# Substitutions in a nanobody against an SseB N-terminal domain protein

The target is an SseB protein N-terminal domain-containing protein from Micrococcaceae.

Target sequence: MSLGLEAAVEAARSGEISDEELVTVFGDASVIYIGRLEDDDPTSFQPLVLSPPVAEGGEVQQMVVVFSDASRIPPEAPTQATMMLQVSGRQVIETLPEGLGVALNPGSEVSMELPPAAIPAVRGVLGSDTPSP

Starting nanobody, numbered sequentially along the chain: QVKLEESGGGLVQAGGSLRLSCAASGSTLSNFNVGWFRQAPGKEREFVADIRSIGDTPYYADSVKGRFTIYRDNYKNTVYLQMNSLKPEDTAVYYCNARGSLGLFEYWGQGTQVTVSS

This is the structural model for those sequences.
């Protein structure tokens, strides 16, 4: 029996599960990318990227945005995107461009950020290649 | 809400000892790497000691090795820093820090003052 992704975020925040356990749940979860196609080419999907405000002197961090459920997608998001794809969290990490992070459910009480600096460790957790029995 | 609460600071003479405590509420510290940092007036915050969630492995700054000991008590949901052979240069505000093993969540306490007199 697996913990749902949103519940796992809450549990990791409180230390009831580890960060590695949260990443494992994320990797197996179904999440929603939003983005657009270039020139209607189905191979050209460009996911929505956030650049959150940075403190004075801080570095800009760019994040691919994903959602745990369609109800988490803000109503204004479709004006910025023309396509929604349902993929696994593992696929999000596998296809993530160099230097980008991942923002799950940004602005919500069940948000999670994988900053760019954490991505190598996240890939290590997911790249263990030990499938669940 | 995760809250970290430091205690055990105070005034002590050089060569003396103090034990700092970091107790958590709203969280279970056993899944966090927990550490102590300190900041003297006009200086940057510096690492003191850390105890990892896996294996309870301690790590120390060179300036405190052999004098300070960090350890964990999961029954009390508390991490301790035993400080022996204190020196005036150990004078600082000491902060508890809890981080997930991948660094996805991080919490800081408000700090406790340690003052070591000559």
């Amino acid at each position: 029996m697996s913990l749902g992704l949103e519940a796992a975020v809450e549990a990791a925040r409180s230390g009831e599960i580890s960060d590695e356990e949260l990443v494992t749940v994320f990797g197996d979860a179904s999440v929603i990318y939003i983005g657009r196609l270039e020139d209607d080419d189905p191979t050209s999907f460009q996911p929505l990227v956030l650049s959150p405000p940075v403190a004075e002197g801080g570095e800009v961090q760019q994040m691919v945005v994903v959602f745990s459920d369609a109800s988490r997608i803000p109503p204004e998001a479709p004006t910025q995107a023309t396509m929604m794809l349902q993929v696994s969290g593992r696929q999000v990490i596998e296809t993530l461009p160099e230097g980008l992070g991942v923002a799950l459910n940004p602005g919500s009480e069940v948000s999670m950020e994988l900053p760019p600096a954490a991505i190598p460790a996240v890939r290590g957790v997911l790249g263990s290649d030990t499938p669940s029995p | 809400q995760v809250k970290l609460e430091e205690s055990g600071g105070g005034l002590v003479q050089a060569g003396g000892s103090l034990r700092l405590s970091c107790a958590a509420s709203g969280s279970t510290l056993s899944n966090f790497n927990v550490g102590w940092f300190r900041q003297a007036p006009g200086k940057e915050r510096e690492f003191v000691a850390d105890i990892r969630s896996i294996g309870d492995t301690p790590y120390y700054a060179d300036s405190v090795k052999g004098r300070f000991t960090i350890y964990r008590d999961n029954y009390k949901n508390t991490v301790y820093l035993q400080m022996n052979s204190l020196k005036p240069e150990d004078t600082a505000v000491y902060y508890c820090n809890a981080r997930g093993s991948l660094g996805l969540f991080e919490y800081w306490g408000q700090g406790t003052q340690v003052t070591v007199s000559s």

All structures and binding outcomes here are computed predictions, not assay results.

## Design 1: S27D and G103E

The starting nanobody is the first template. Its S27, in CDR1, rests against target S14, while the backbone of G103, in CDR3, hydrogen-bonds to target D19. With both made acidic, predicted binding is far weaker. No reliable bound arrangement emerges. E103 may be repelled by target D19, although either substitution could be responsible.

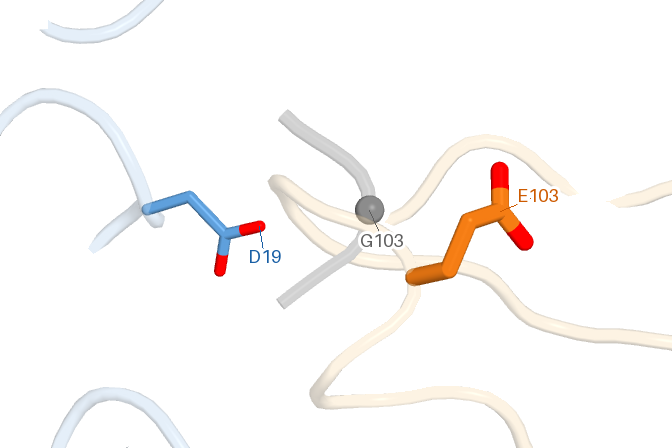
G103E overlaid on the template's pose near target D19, with the old residue gray, the new one orange and the target blue. These views use one predicted model apiece and draw its polar contacts as dashes; the text follows the consensus of the predictions, so the two can differ.

## Design 2: L104S and Y107M

In CDR3, L104 touches target D19 and L114 and hydrogen-bonds to D19 through its backbone; Y107 bonds to the backbone of target R13. Predicted binding falls sharply, leaving the nanobody without a dependable placement. Serine probably sacrifices nonpolar contact, and methionine lacks tyrosine's hydrogen-bonding hydroxyl.

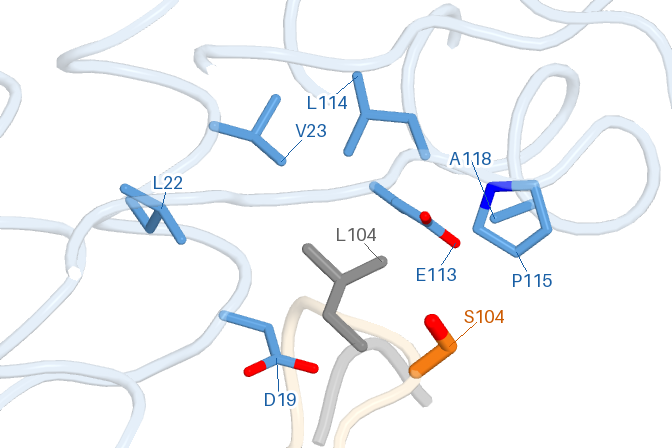
L104S overlaid on the template's pose near target D19, L22 and L114.

## Design 3: S27L and I54V

Binder S27 lies against target S14, whereas I54, in CDR2, has no consistent target contact. Predicted binding is stronger, and this design becomes the template.

L27 still meets target S14. Binder T28 gains contact with target G15, while binder F32 loses its contact with S14. Leucine may cover this helix end better than serine, though V54 could contribute indirectly.

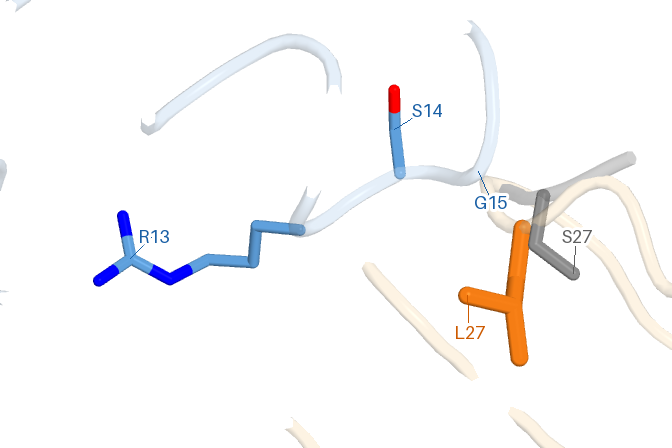
S27L beside target R13, S14 and G15.

## Design 4: G26N and L27Y

In CDR1, G26 grazes target S14, which L27 contacts more fully. Predicted binding is essentially unchanged, so the template stays. N26 remains peripheral and Y27 only brushes target R13 and S14, but binder F32 regains S14, possibly compensating.

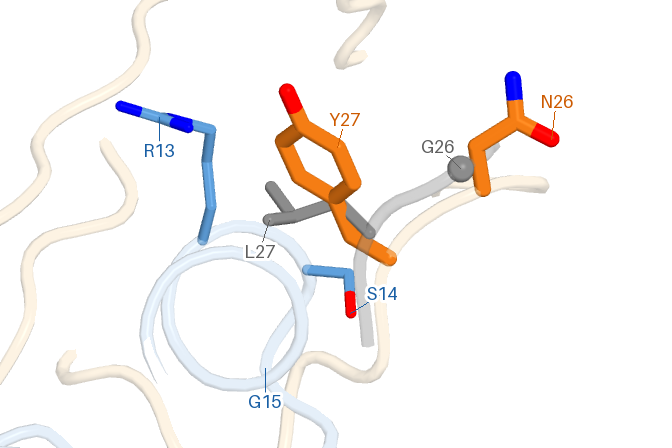
L27Y and G26N beside target R13, S14 and G15.

## Design 5: G103A and Y107V

Binder G103 and Y107 hydrogen-bond to target D19 and the R13 backbone, respectively. Replacing them makes predicted binding much weaker, with no trustworthy model of the complex. Even a methyl group may disturb a loop shape that glycine allows, and valine's side chain cannot hydrogen-bond.

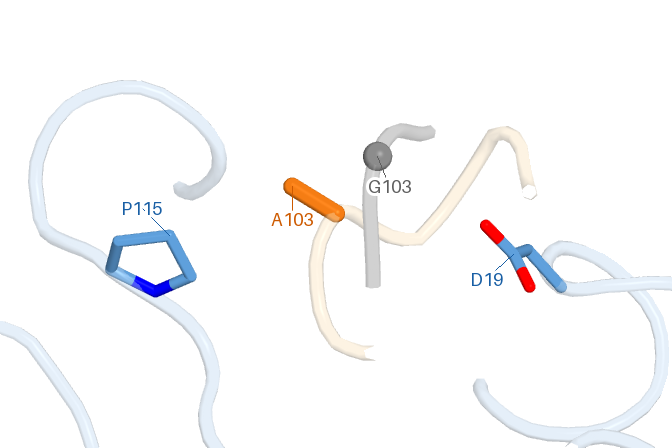
G103A overlaid on the template's pose near target D19 and P115.

## Design 6: G26N and L27W

Binder G26, at the fringe of target S14, again becomes asparagine, while L27, lying against S14, becomes tryptophan. Predicted binding is weaker. Both positions keep their contacts, which therefore offer no explanation. Only residue 27 differs from design 4, suggesting that the bulkier tryptophan fits less well than tyrosine.

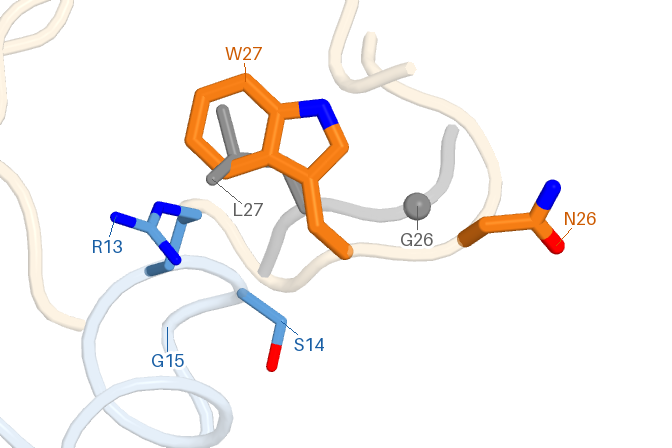
L27W and G26N beside target R13, S14 and G15.

## Design 7: N31D and F32I

In CDR1, N31 hydrogen-bonds to the backbone of target G15 and touches G15, I17 and S18; F32 also leans on G15. The pair greatly weakens predicted binding, and no convincing complex forms. Aspartate cannot donate a hydrogen bond as asparagine does, and it brings negative charge toward an acidic stretch. Isoleucine may also cover G15 less well than a flat ring.

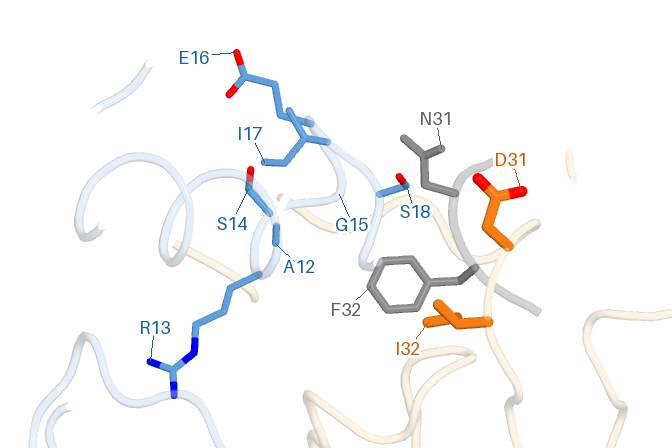
N31D and F32I beside target G15, I17 and S18.

## Design 8: L102G and F105L

In CDR3, L102 sits against target D19, E20 and V23, and F105 against target A12, R13 and L22. Predicted binding is far weaker. The binding position becomes uncertain, plausibly because both substitutions remove nonpolar surface that covered the target's helices.

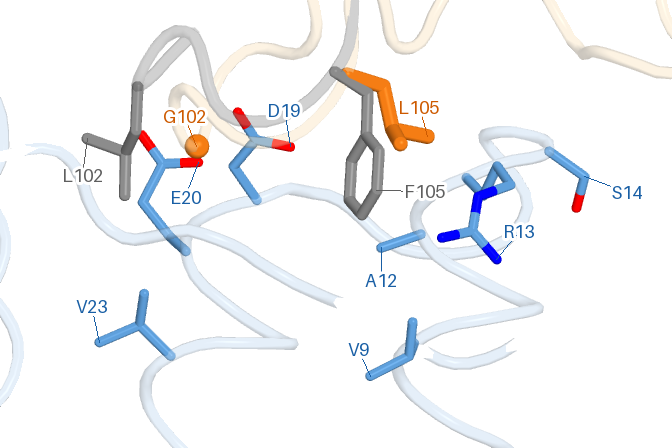
F105L and L102G overlaid on the template's pose near target A12, R13, D19 and V23.

## Design 9: L102R and L104W

Both binder leucines hydrogen-bond to target D19 through their backbones, with L102 also reaching target V23 and L104 reaching target L114. A large loss of predicted binding follows, with no reliable placement. Arginine might seem suited to target D19 and E20, but its charge may sit poorly against V23, and tryptophan may crowd the loop.

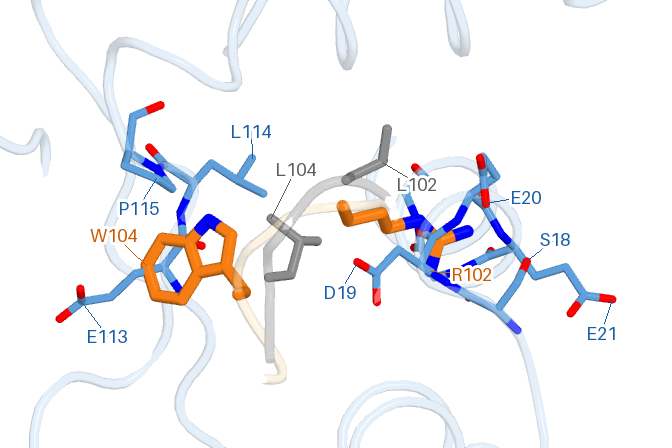
L104W and L102R overlaid on the template's pose near target D19, E20, V23 and L114.

## Design 10: L102V and L104S

The same leucines around target D19 now become smaller residues. Predicted binding drops steeply, and the complex is poorly defined. Shorter side chains may fail to reach target V23 and L114. This design shares L104S with design 2, but neither tests it alone.

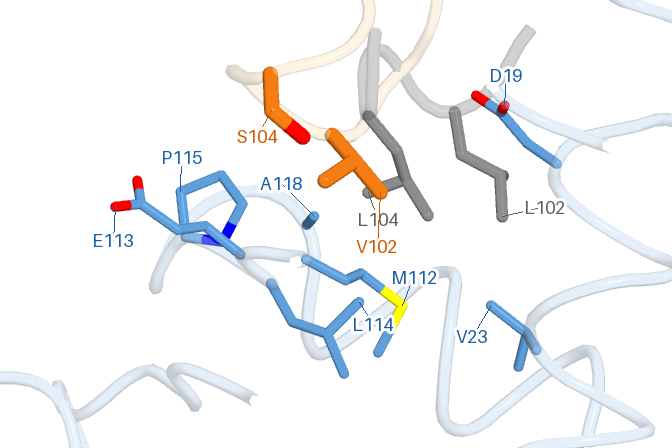
L104S and L102V overlaid on the template's pose near target D19, V23 and L114.

## Design 11: T28Q and S30R

In CDR1, T28 shares a backbone-to-backbone hydrogen bond with target S14 and touches G15; S30 has no lasting target contact. Predicted binding strengthens, and both substitutions join the template.

Q28 keeps threonine's contacts and extends to target E16, which R30 also brushes. Glutamine's longer reach and arginine's attraction to the acidic E16 could each help, and their effects cannot be separated here.

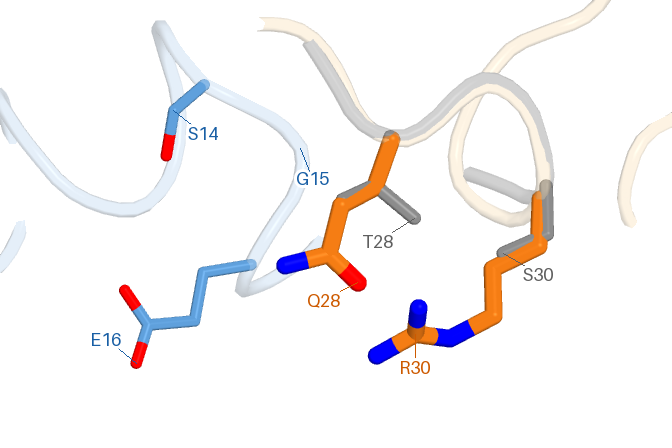
T28Q and S30R beside target S14, G15 and E16.

## Design 12: G103D and Y107F

Binder G103 bonds to target D19, and Y107 to the backbone of target R13. Against the new template, predicted binding is much weaker. D103 preserves the backbone bond but puts a like charge beside D19. F107, lacking the hydroxyl, loses its bond and only skims R13. Either effect could explain the decline.

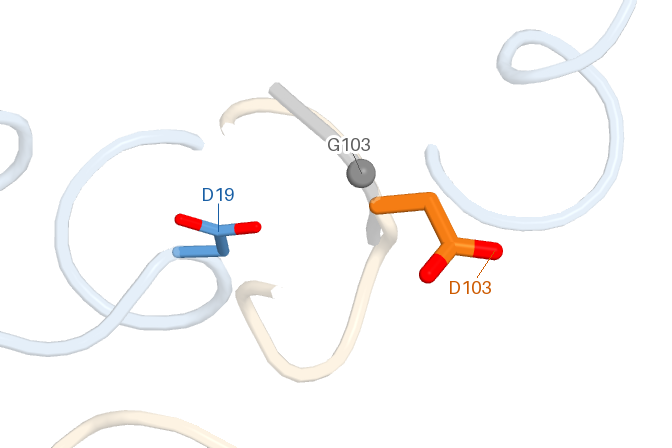
G103D beside target D19.

## Design 13: L27S and L104V

Binder L27, against target S14, reverts to serine, while L104, against target D19 and L114, shortens to valine. The result is weaker predicted binding.

S27 still touches S14. V104 keeps its D19 interactions but meets target M112 instead of L114, and binder F105 loses target L22. CDR3 may be seated less snugly, and the reversion may undo some of design 3's gain.

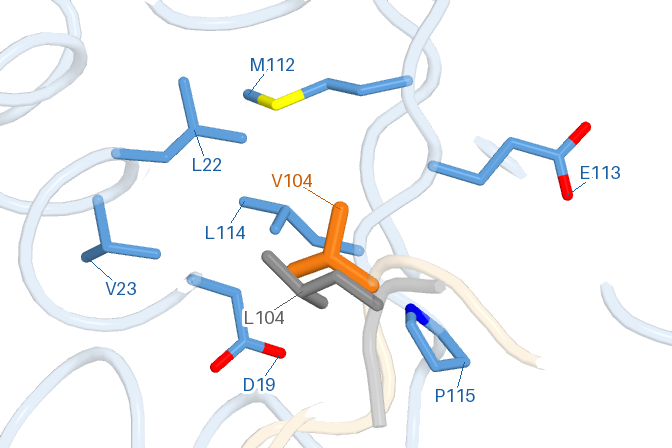
L104V near target D19, L22, M112 and L114.

## Design 14: L27N and L102F

Binder L27 touches target S14, and in this template L102 contacts target D19, E20, V23 and V125. Predicted binding weakens greatly.

N27 retains S14. F102 keeps leucine's interactions and adds target A121 and V122, while binder L104 gains target M112. These added contacts do not explain the loss; the ring may strain the fit, or a polar residue at 27 may be costly.

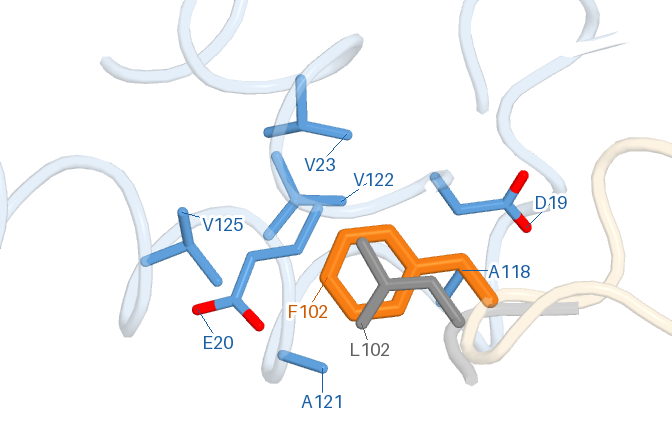
L102F near target D19, V23, A121, V122 and V125.

## Design 15: L27T and F32Y

Binder L27 and F32 rest on target S14 and G15, respectively. With both made more polar, predicted binding is far weaker, and no dependable arrangement is found. Tyrosine's hydroxyl may lack room or a bonding partner, and threonine offers less nonpolar surface than leucine.

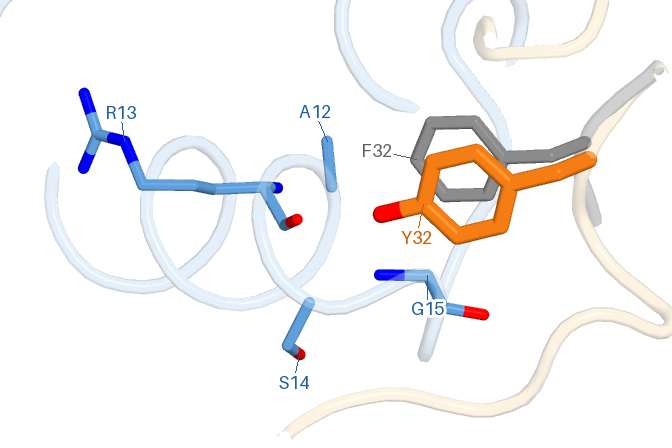
F32Y overlaid on the template's pose near target A12, R13, S14 and G15.

## The resulting design

Design 11 is the best overall, carrying S27L, T28Q, S30R and I54V. Its predicted binding is stronger than the starting nanobody's, and its interface is modelled with moderate confidence.

Final sequence: QVKLEESGGGLVQAGGSLRLSCAASGLQLRNFNVGWFRQAPGKEREFVADIRSVGDTPYYADSVKGRFTIYRDNYKNTVYLQMNSLKPEDTAVYYCNARGSLGLFEYWGQGTQVTVSS

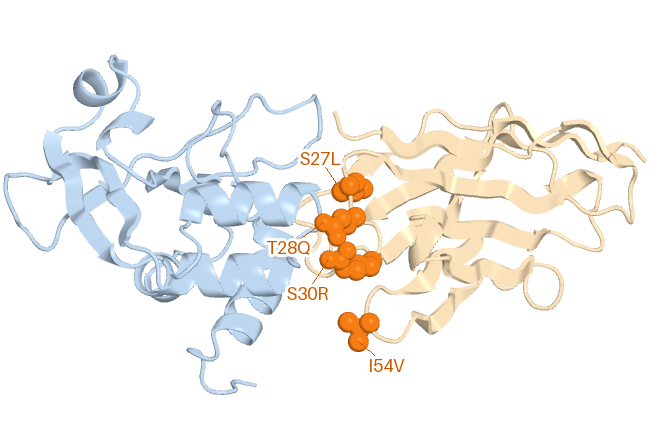
The final complex, with the target pale blue, the binder pale orange and side chains that differ from the start as orange spheres.

## What this target wants from a binder

The predictions favor a CDR3 whose backbone at 102–104 hydrogen-bonds to target D19, with glycine between medium-sized nonpolar side chains: L102 against target V23 and V125, and L104 against target L114. Binder F105 supplies a ring against target A12, R13 and L22, and Y107 a hydroxyl for the R13 backbone.

In CDR1, they favor leucine at 27 against target S14, with N31's amide and F32's ring at target G15. A long polar Q28 with a positive R30 appears to suit target E16.

The predictions argue against acidic residues at binder positions 27, 31 and 103, tryptophan at 27, resizing the CDR3 leucines, and replacing F32, G103, F105 or Y107. Because substitutions come in pairs, most of these individual preferences remain inferences. Still, every design that alters CDR3 has weaker predicted binding, while both gains involve CDR1 positions 27–30.